The site on this STAS domain-containing protein poses a problem of mixed chemistry. A run of glycines at the start of a helix offers backbone but no side chains to grip, while the neighbouring helical surface presents a phenylalanine and leucines among polar glutamines and threonines. A binder must cover the nonpolar groups without leaving the polar ones short of hydrogen bonds.

The target sequence is: MTDLEAANSLVLETDLGAKAVAGLQAALLARRGRAIVIDARNVGHIGGGCLQLLLSAKLTWESDVQSFNLVSPSQTMIQALEFTGLDKAFSEEQGAIQ

The starting nanobody (VHH) is: QVQLQESGGGLVQAGGSLRLSCAASGYSVSDFIMGWYRQAPGKEREFVAAIFTDGVTIYADSVKGRFTISRDNAKNTVYLQMNSLKPEDTAVYYCAALGDTPPFNLYWGQGTQVTVSS

The predicted pose of the binder on its target:
């Protein structure tokens, strides 16, 4: 928790439907330039727009050579990632990209 | 409770087209993340396409530009339009639905065979 508060963190909202896309984009851009921790414990709904935005952000941070870590995903988030084949992309902190 | 029934599979020549249908009952398709998967003989099931409740679509790289997922809420049906078919597309195609509220149930159809001949 200390590292989350010190490092640069974003706590995702419960409803990440189409209307949340602009707000999420703004929140991500405001945090660009440093490693980020995305806390997904509260997600109760996620639409394709927000999911694509999170993937785009992950690729952007990787291009910046900065870590992008999604932590504590809710069951909604886990299932959406697995259902769309994106679960490995967001779970790579344990073994894929060093 | 949620039931999914695929149709539209069959034998087609390479370069041809098919449209798969997935009729849902028990819930509205607009309330689920709907998807298509396929499994070729001797291979693991793989993701093909999904359509989210907000209408955004995601495709596997191998089918982008050739396949289109869509839904018709009035008929409670999801479609996979498959164009420019290749022998590599031969598989059993499954419709799937993912609930977006607890308990987050995953529902599968029984599959429809698509065979693409040279």
């Amino acid at each position: 928790m200390t590292d989350l508060e010190a490092a640069n963190s974003l706590v995702l909202e419960t409803d990440l439907g189409a209307k949340a896309v602009a707000g999420l984009q703004a929140a991500l851009l405001a945090r660009r330039g440093r490693a980020i921790v995305i806390d997904a414990r509260n997600v109760g709904h996620i639409g394709g727009g927000c999911l694509q935005l999170l993937l785009s952000a992950k690729l952007t941070w990787e291009s910046d050579v900065q870590s992008f870590n999604l932590v504590s995903p809710s069951q909604t988030m886990i299932q959406a990632l697995e259902f769309t084949g994106l679960d490995k992309a967001f779970s790579e902190e344990q073994g894929a990209i060093q | 409770q949620v039931q999914l029934q695929e149709s539209g599979g069959g034998l087609v020549q390479a370069g041809g087209s098919l449209r798969l249908s997935c009729a849902a009952s028990g819930y509205s398709v607009s309330d689920f993340i709907m998807g298509w998967y396929r499994q070729a003989p001797g291979k693991e099931r793989e993701f093909v396409a999904a359509i989210f409740t907000d209408g955004v679509t995601i495709y596997a790289d191998s089918v982008k530009g050739r396949f289109t997922i869509s839904r018709d809420n009035a008929k409670n049906t999801v479609y996979l339009q498959m164009n420019s078919l290749k022998p590599e597309d031969t598989a059993v195609y499954y419709c799937a639905a993912l609930g977006d509220t607890p308990p987050f149930n995953l529902y599968w159809g029984q599959g429809t065979q698509v065979t693409v001949s040279s």

All structures here, and every gain or loss of binding, are computed rather than measured. Numbering is sequential along each chain, not by an antibody scheme, and residues belong to the binder unless marked as the target's.

Initially, I33, Y37, A96, L98 and L106 surround target F83. In CDR2, F52, D54 and V56 cover target glycines G47 to G49, while F104 in CDR3 lies against target Q75, T76 and Q79. Each mutant is made from, and compared with, the best design so far, called the parent.

## Mutant 1

D54Q in CDR2 and A96V in CDR3 are predicted to diminish binding greatly. In the parent, D54 hydrogen-bonds to the backbone of target G48 and G49, and A96 touches target F83. The mutant cannot be placed reliably. Glutamine removes a charge suited to a helix start, and valine may crowd the target ring.

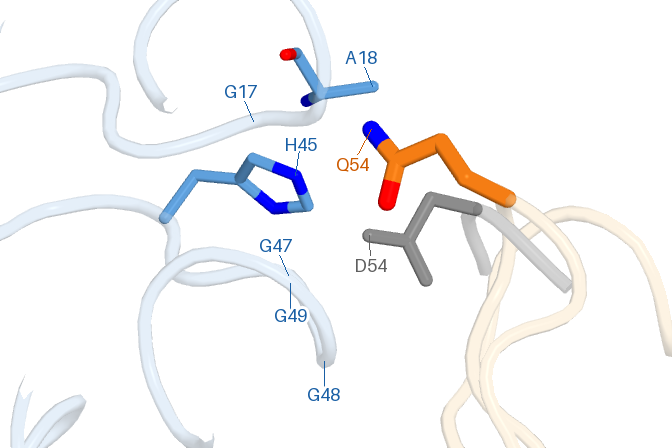
D54Q is overlaid on the parent's pose near target G47, G48 and G49, with the old side chain gray, the new one orange and target residues blue. Here and below, any dashes link polar atoms that lie close in one sampled model; the text counts only contacts that most of the models share.

## Mutant 2

With D54H and I58V in CDR2, predicted binding is weaker. The binder shifts: H54 hydrogen-bonds to target Q52 instead of the glycines, and V58 meets target L86 instead of L51 and T84. T57 loses its backbone hydrogen bond to target Q52, and new contacts from I33 and F47 apparently do not compensate.

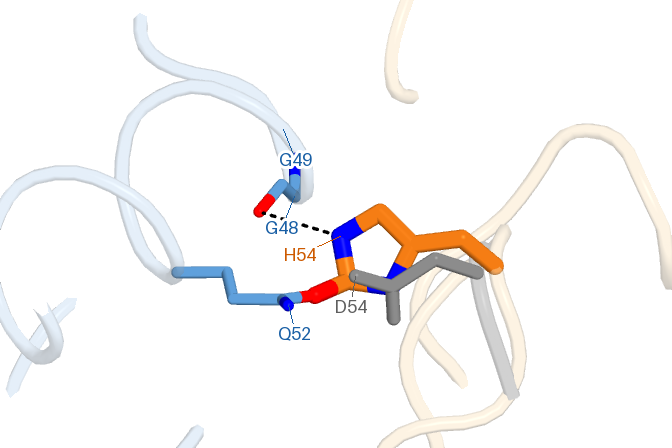
D54H is shown beside target G48, G49 and Q52, with the parent overlaid on the new pose.

## Mutant 3

D100L and L106F, both in CDR3, make the modelled interface deteriorate sharply, leaving no dependable pose. Leucine's side chain cannot reproduce the hydrogen bond from D100 to target H45, and phenylalanine may be too bulky where L106 meets target F83.

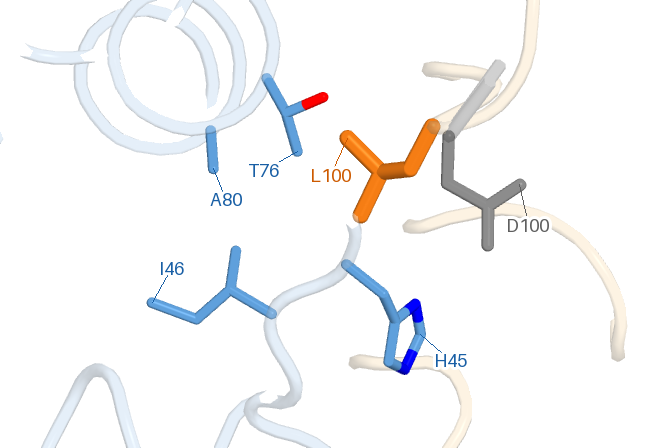
D100L is shown with target H45, I46, T76 and A80.

## Mutant 4

A50N in CDR2 and F104T in CDR3 weaken predicted binding. In a shifted pose, N50 gains a hydrogen bond to the backbone of target T84, but T104 only grazes the helix that phenylalanine covered. The lost aromatic surface plausibly outweighs the new bond.

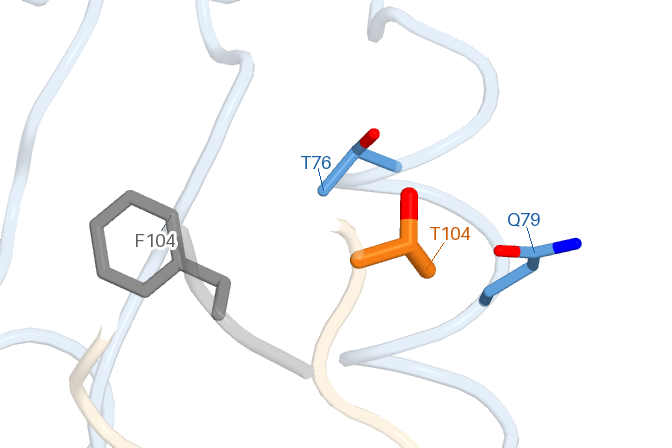
F104T is shown beside target T76 and Q79, with the parent overlaid on the new pose.

## Mutant 5

With I33W in CDR1 and L98N in CDR3, the modelled interface improves, and this mutant becomes the parent. Where isoleucine reached only target F83, tryptophan spans target Q79, A80 and F83. N98 keeps contact with target F83 but gives up target Q79, and D100 loses its hydrogen bond. The broad indole is the likelier source of the gain, although the mutations are not tested apart.

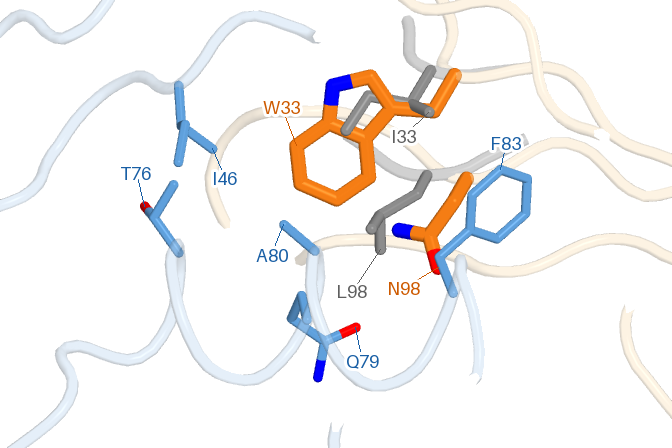
I33W and L98N are shown with target Q79, A80 and F83.

## Mutant 6

The CDR3 pair A96L and F104W leaves predicted binding far weaker, with no reliable placement. Both enlarge side chains already in contact, at target F83 and around target T76 respectively, so overcrowding is a reasonable explanation.

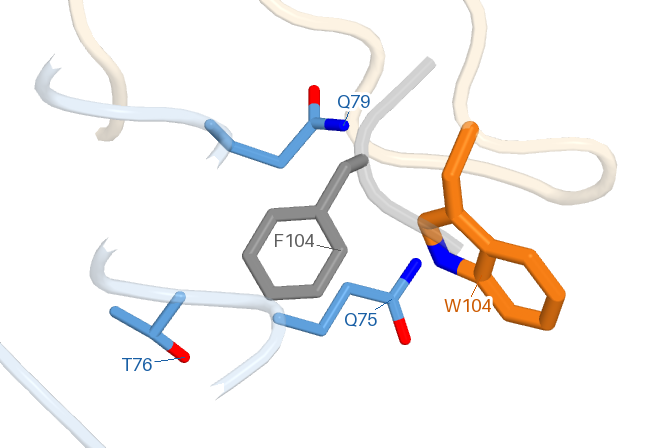
F104W is overlaid on the parent's pose near target Q75, T76 and Q79.

## Mutant 7

F52W and T57A in CDR2 are predicted to diminish binding severely. The parent's F52 fits among target G47, G48, L51, A80 and T84, whereas the mutant finds no convincing pose. Because T57 bonds through its backbone, which alanine retains, suspicion falls mainly on the larger ring.

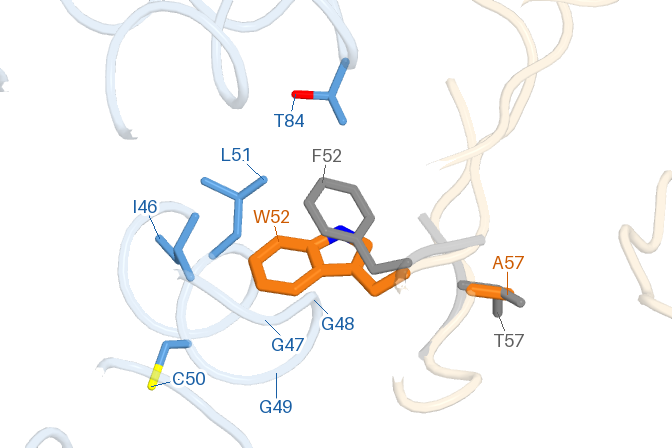
F52W and T57A are overlaid on the parent's pose near target G47, G48, L51 and T84.

## Mutant 8

V56A in CDR2 and T101S in CDR3 are predicted to boost binding, and both are carried forward. A56 still touches target G48 but no longer target G49, and residue 101 makes no consistent contact before or after. The contacts do not explain this gain.

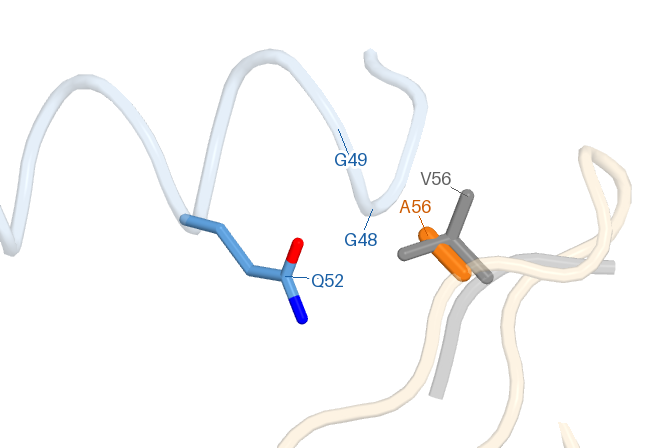
V56A is shown with target G48, G49 and Q52.

## Mutant 9

With A50W in CDR2 and F104S in CDR3, the modelled interface deteriorates greatly and the pose becomes uncertain. Tryptophan probably lacks room where A50 touches target F83, while serine removes the ring that covered target Q75, T76 and Q79.

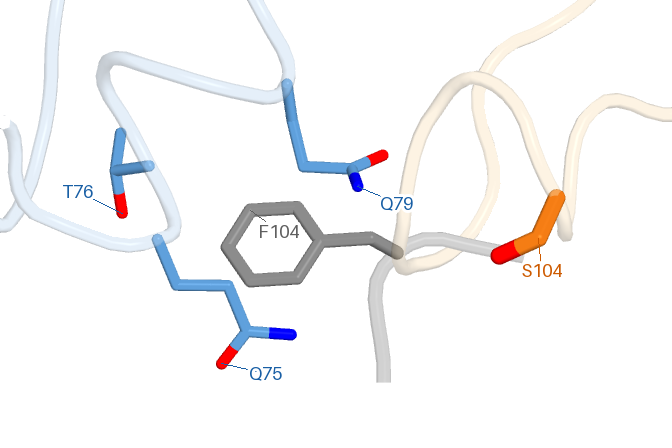
F104S is overlaid on the parent's pose near target Q75, T76 and Q79.

## Mutant 10

N98G and F104H in CDR3 give weaker predicted binding. Glycine nearly loses touch with target F83, and F52 leaves target A80, although D100 regains its bond to target H45. Histidine keeps the partners of F104, so the cost may lie in its greater polarity or in the missing side chain at 98.

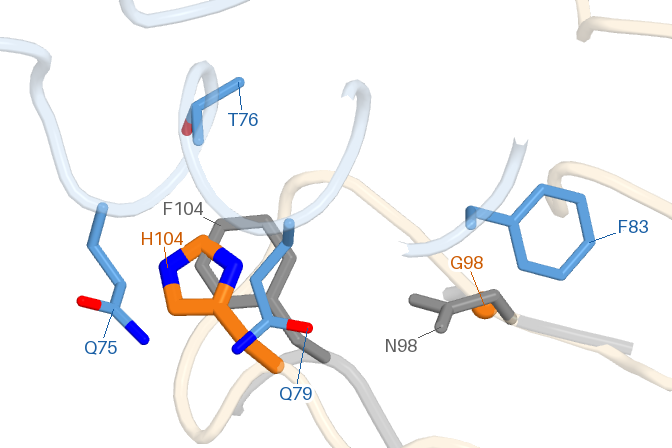
F104H and N98G are shown with target Q75, T76, Q79 and F83.

## Mutant 11

After F52Q and T57S in CDR2, predicted binding is much weaker, and no trustworthy pose emerges. Serine can in principle keep the backbone bond to target Q52, but flexible, polar glutamine seems a poor substitute for a flat ring against the target's glycines and L51.

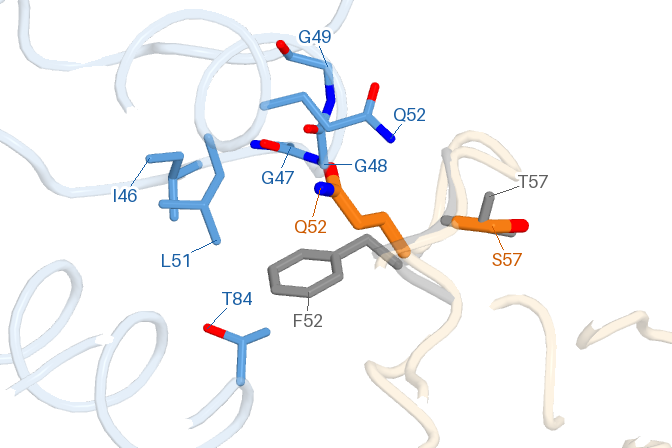
F52Q and T57S are overlaid on the parent's pose near target G48, L51, Q52 and T84.

## Mutant 12

W33S in CDR1 and N98D in CDR3 cause a steep fall in predicted binding. The complex is too uncertain to inspect, but serine removes the indole spanning target Q79, A80 and F83, and aspartate may bury a charge beside that phenylalanine.

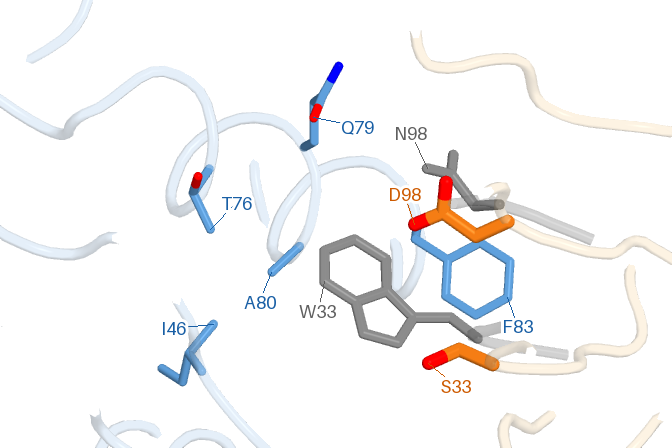
W33S and N98D are shown with target Q79, A80 and F83.

## Mutant 13

D54K in CDR2 and N98K in CDR3 are predicted to diminish binding sharply. K98 touches target F83 and hydrogen-bonds to target Q79, but K54 abandons the glycines. Y37 also loses a bond to the backbone of target E82, and F52 its contact with target A80. Lysine probably suits the helix start poorly, since its side chain cannot accept hydrogen bonds from backbone amides.

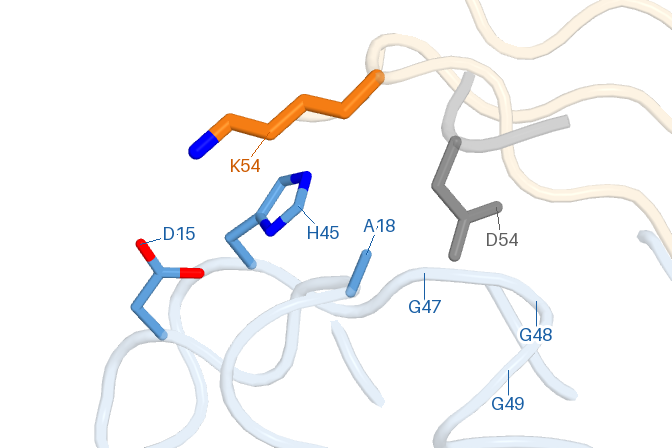
D54K is shown with target G47, G48 and G49.

## Mutant 14

With D54S in CDR2 and D100E in CDR3, the modelled interface deteriorates severely, and the binder has no settled position. D100 only brushes the target in the parent, so the likelier cause is serine, which is shorter than aspartate and offers the target's glycine backbone no charge.

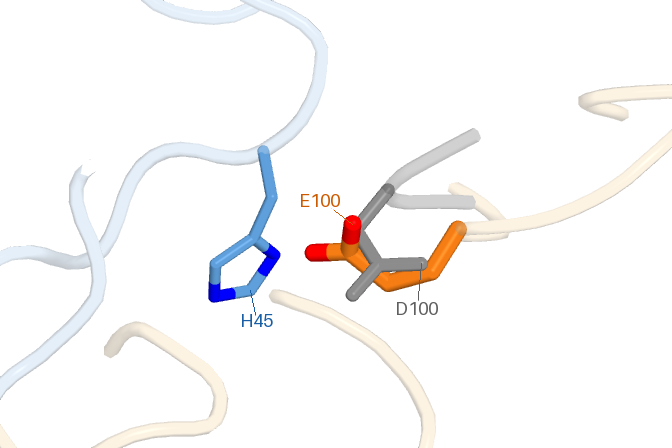
D100E is overlaid on the parent's pose near target H45.

## Mutant 15

F32Y, T57S and D100G, one in each CDR, strengthen predicted binding and together define the new parent. Neither Y32 nor G100 steadily contacts the target, and S57 retains the backbone bond to target Q52. Elsewhere, W33 now also reaches target I46 and T76, and N98 hydrogen-bonds to target Q79. The loops may settle more closely, though no single mutation can be credited. The tolerance of S57 here further implicates F52Q in mutant 11.

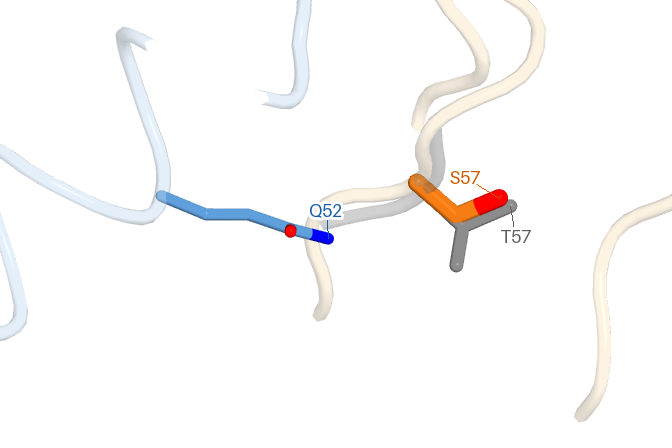
T57S is shown with target Q52.

## Mutant 16

W33Y in CDR1 and D54S in CDR2 make predicted binding far weaker, without a credible pose. Tyrosine may not match the indole's reach from target I46 to F83. However, D54S also appears in mutant 14 and could account for the loss alone.

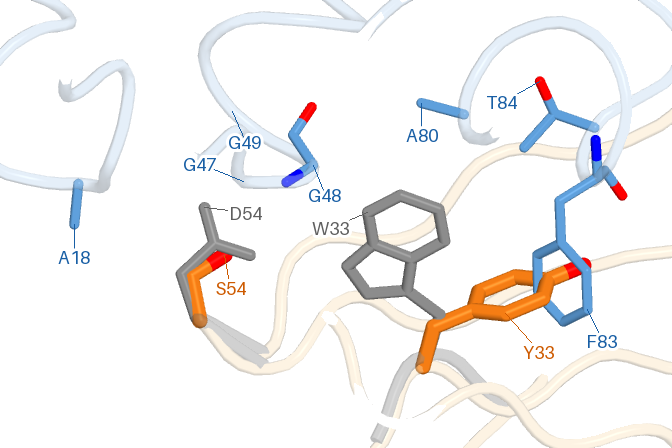
W33Y and D54S are overlaid on the parent's pose near target G48, G49, A80 and F83.

## Mutant 17

With F52G in CDR2 and N98T and F104E in CDR3, the modelled interface deteriorates greatly. G52 scarcely reaches target G48, T98 keeps target F83 but loses the bond to target Q79, and E104 trades packing for a backbone bond to that glutamine. W33 shifts its contacts from target T76 and Q79 towards the glycines. Removing two aromatic rings probably costs more than this rearrangement recovers.

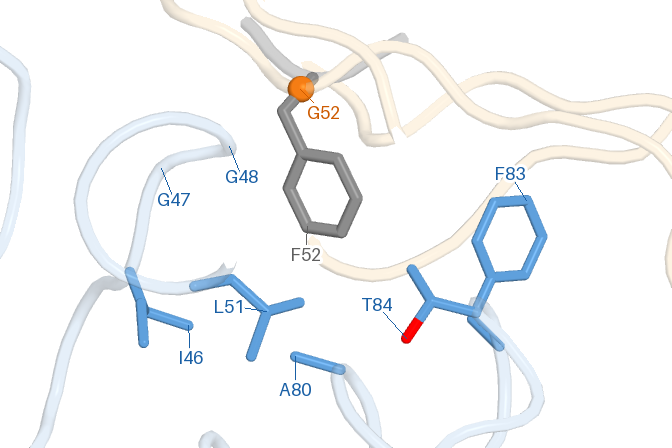
F52G is shown with target G47, G48, L51, A80 and T84.

## What the target asks of a binder

The best design is mutant 15, which carries F32Y, I33W, V56A, T57S, L98N, D100G and T101S. Its interface is confidently modelled, and its predicted binding is far stronger than that of the starting nanobody.

Its sequence is: QVQLQESGGGLVQAGGSLRLSCAASGYSVSDYWMGWYRQAPGKEREFVAAIFTDGASIYADSVKGRFTISRDNAKNTVYLQMNSLKPEDTAVYYCAANGGSPPFNLYWGQGTQVTVSS

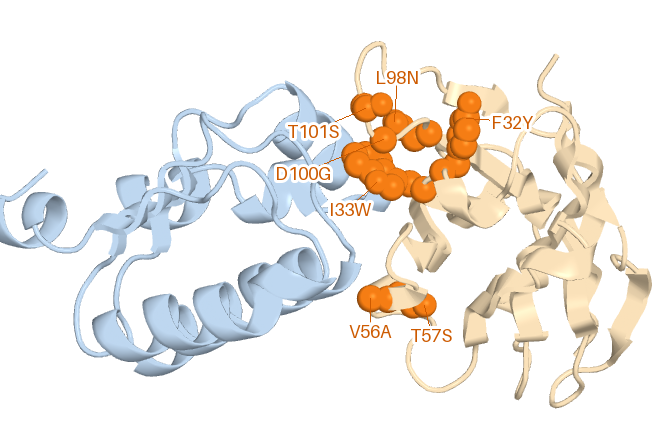
The final complex is shown with the target pale blue, the binder pale orange and side chains that differ from the start as orange spheres.

Because mutations always come in groups, preferences at single positions remain inferences. The predictions favor three aromatic side chains: tryptophan at 33 reaching from target I46 to F83, phenylalanine at 52 against the target's glycines, L51 and T84, and phenylalanine at 104 along target Q75, T76 and Q79. They also favor aspartate at 54, whose short, charged side chain can cap the helix at target G48 and G49.

Around target F83, the preferred arrangement keeps alanines at 50 and 96, nonpolar F47 and L106, and a neutral asparagine at 98 that bonds to target Q79. Framework Y37 bonds to the target backbone at E82 and F83, and I58 covers target L51 and T84. Small residues are accommodated at 56, 57, 100 and 101.

The predictions argue against replacing D54, resizing the three aromatics or making them polar, and adding bulk or charge around target F83. In these mutants, a new hydrogen bond does not make up for a lost aromatic ring or helix cap.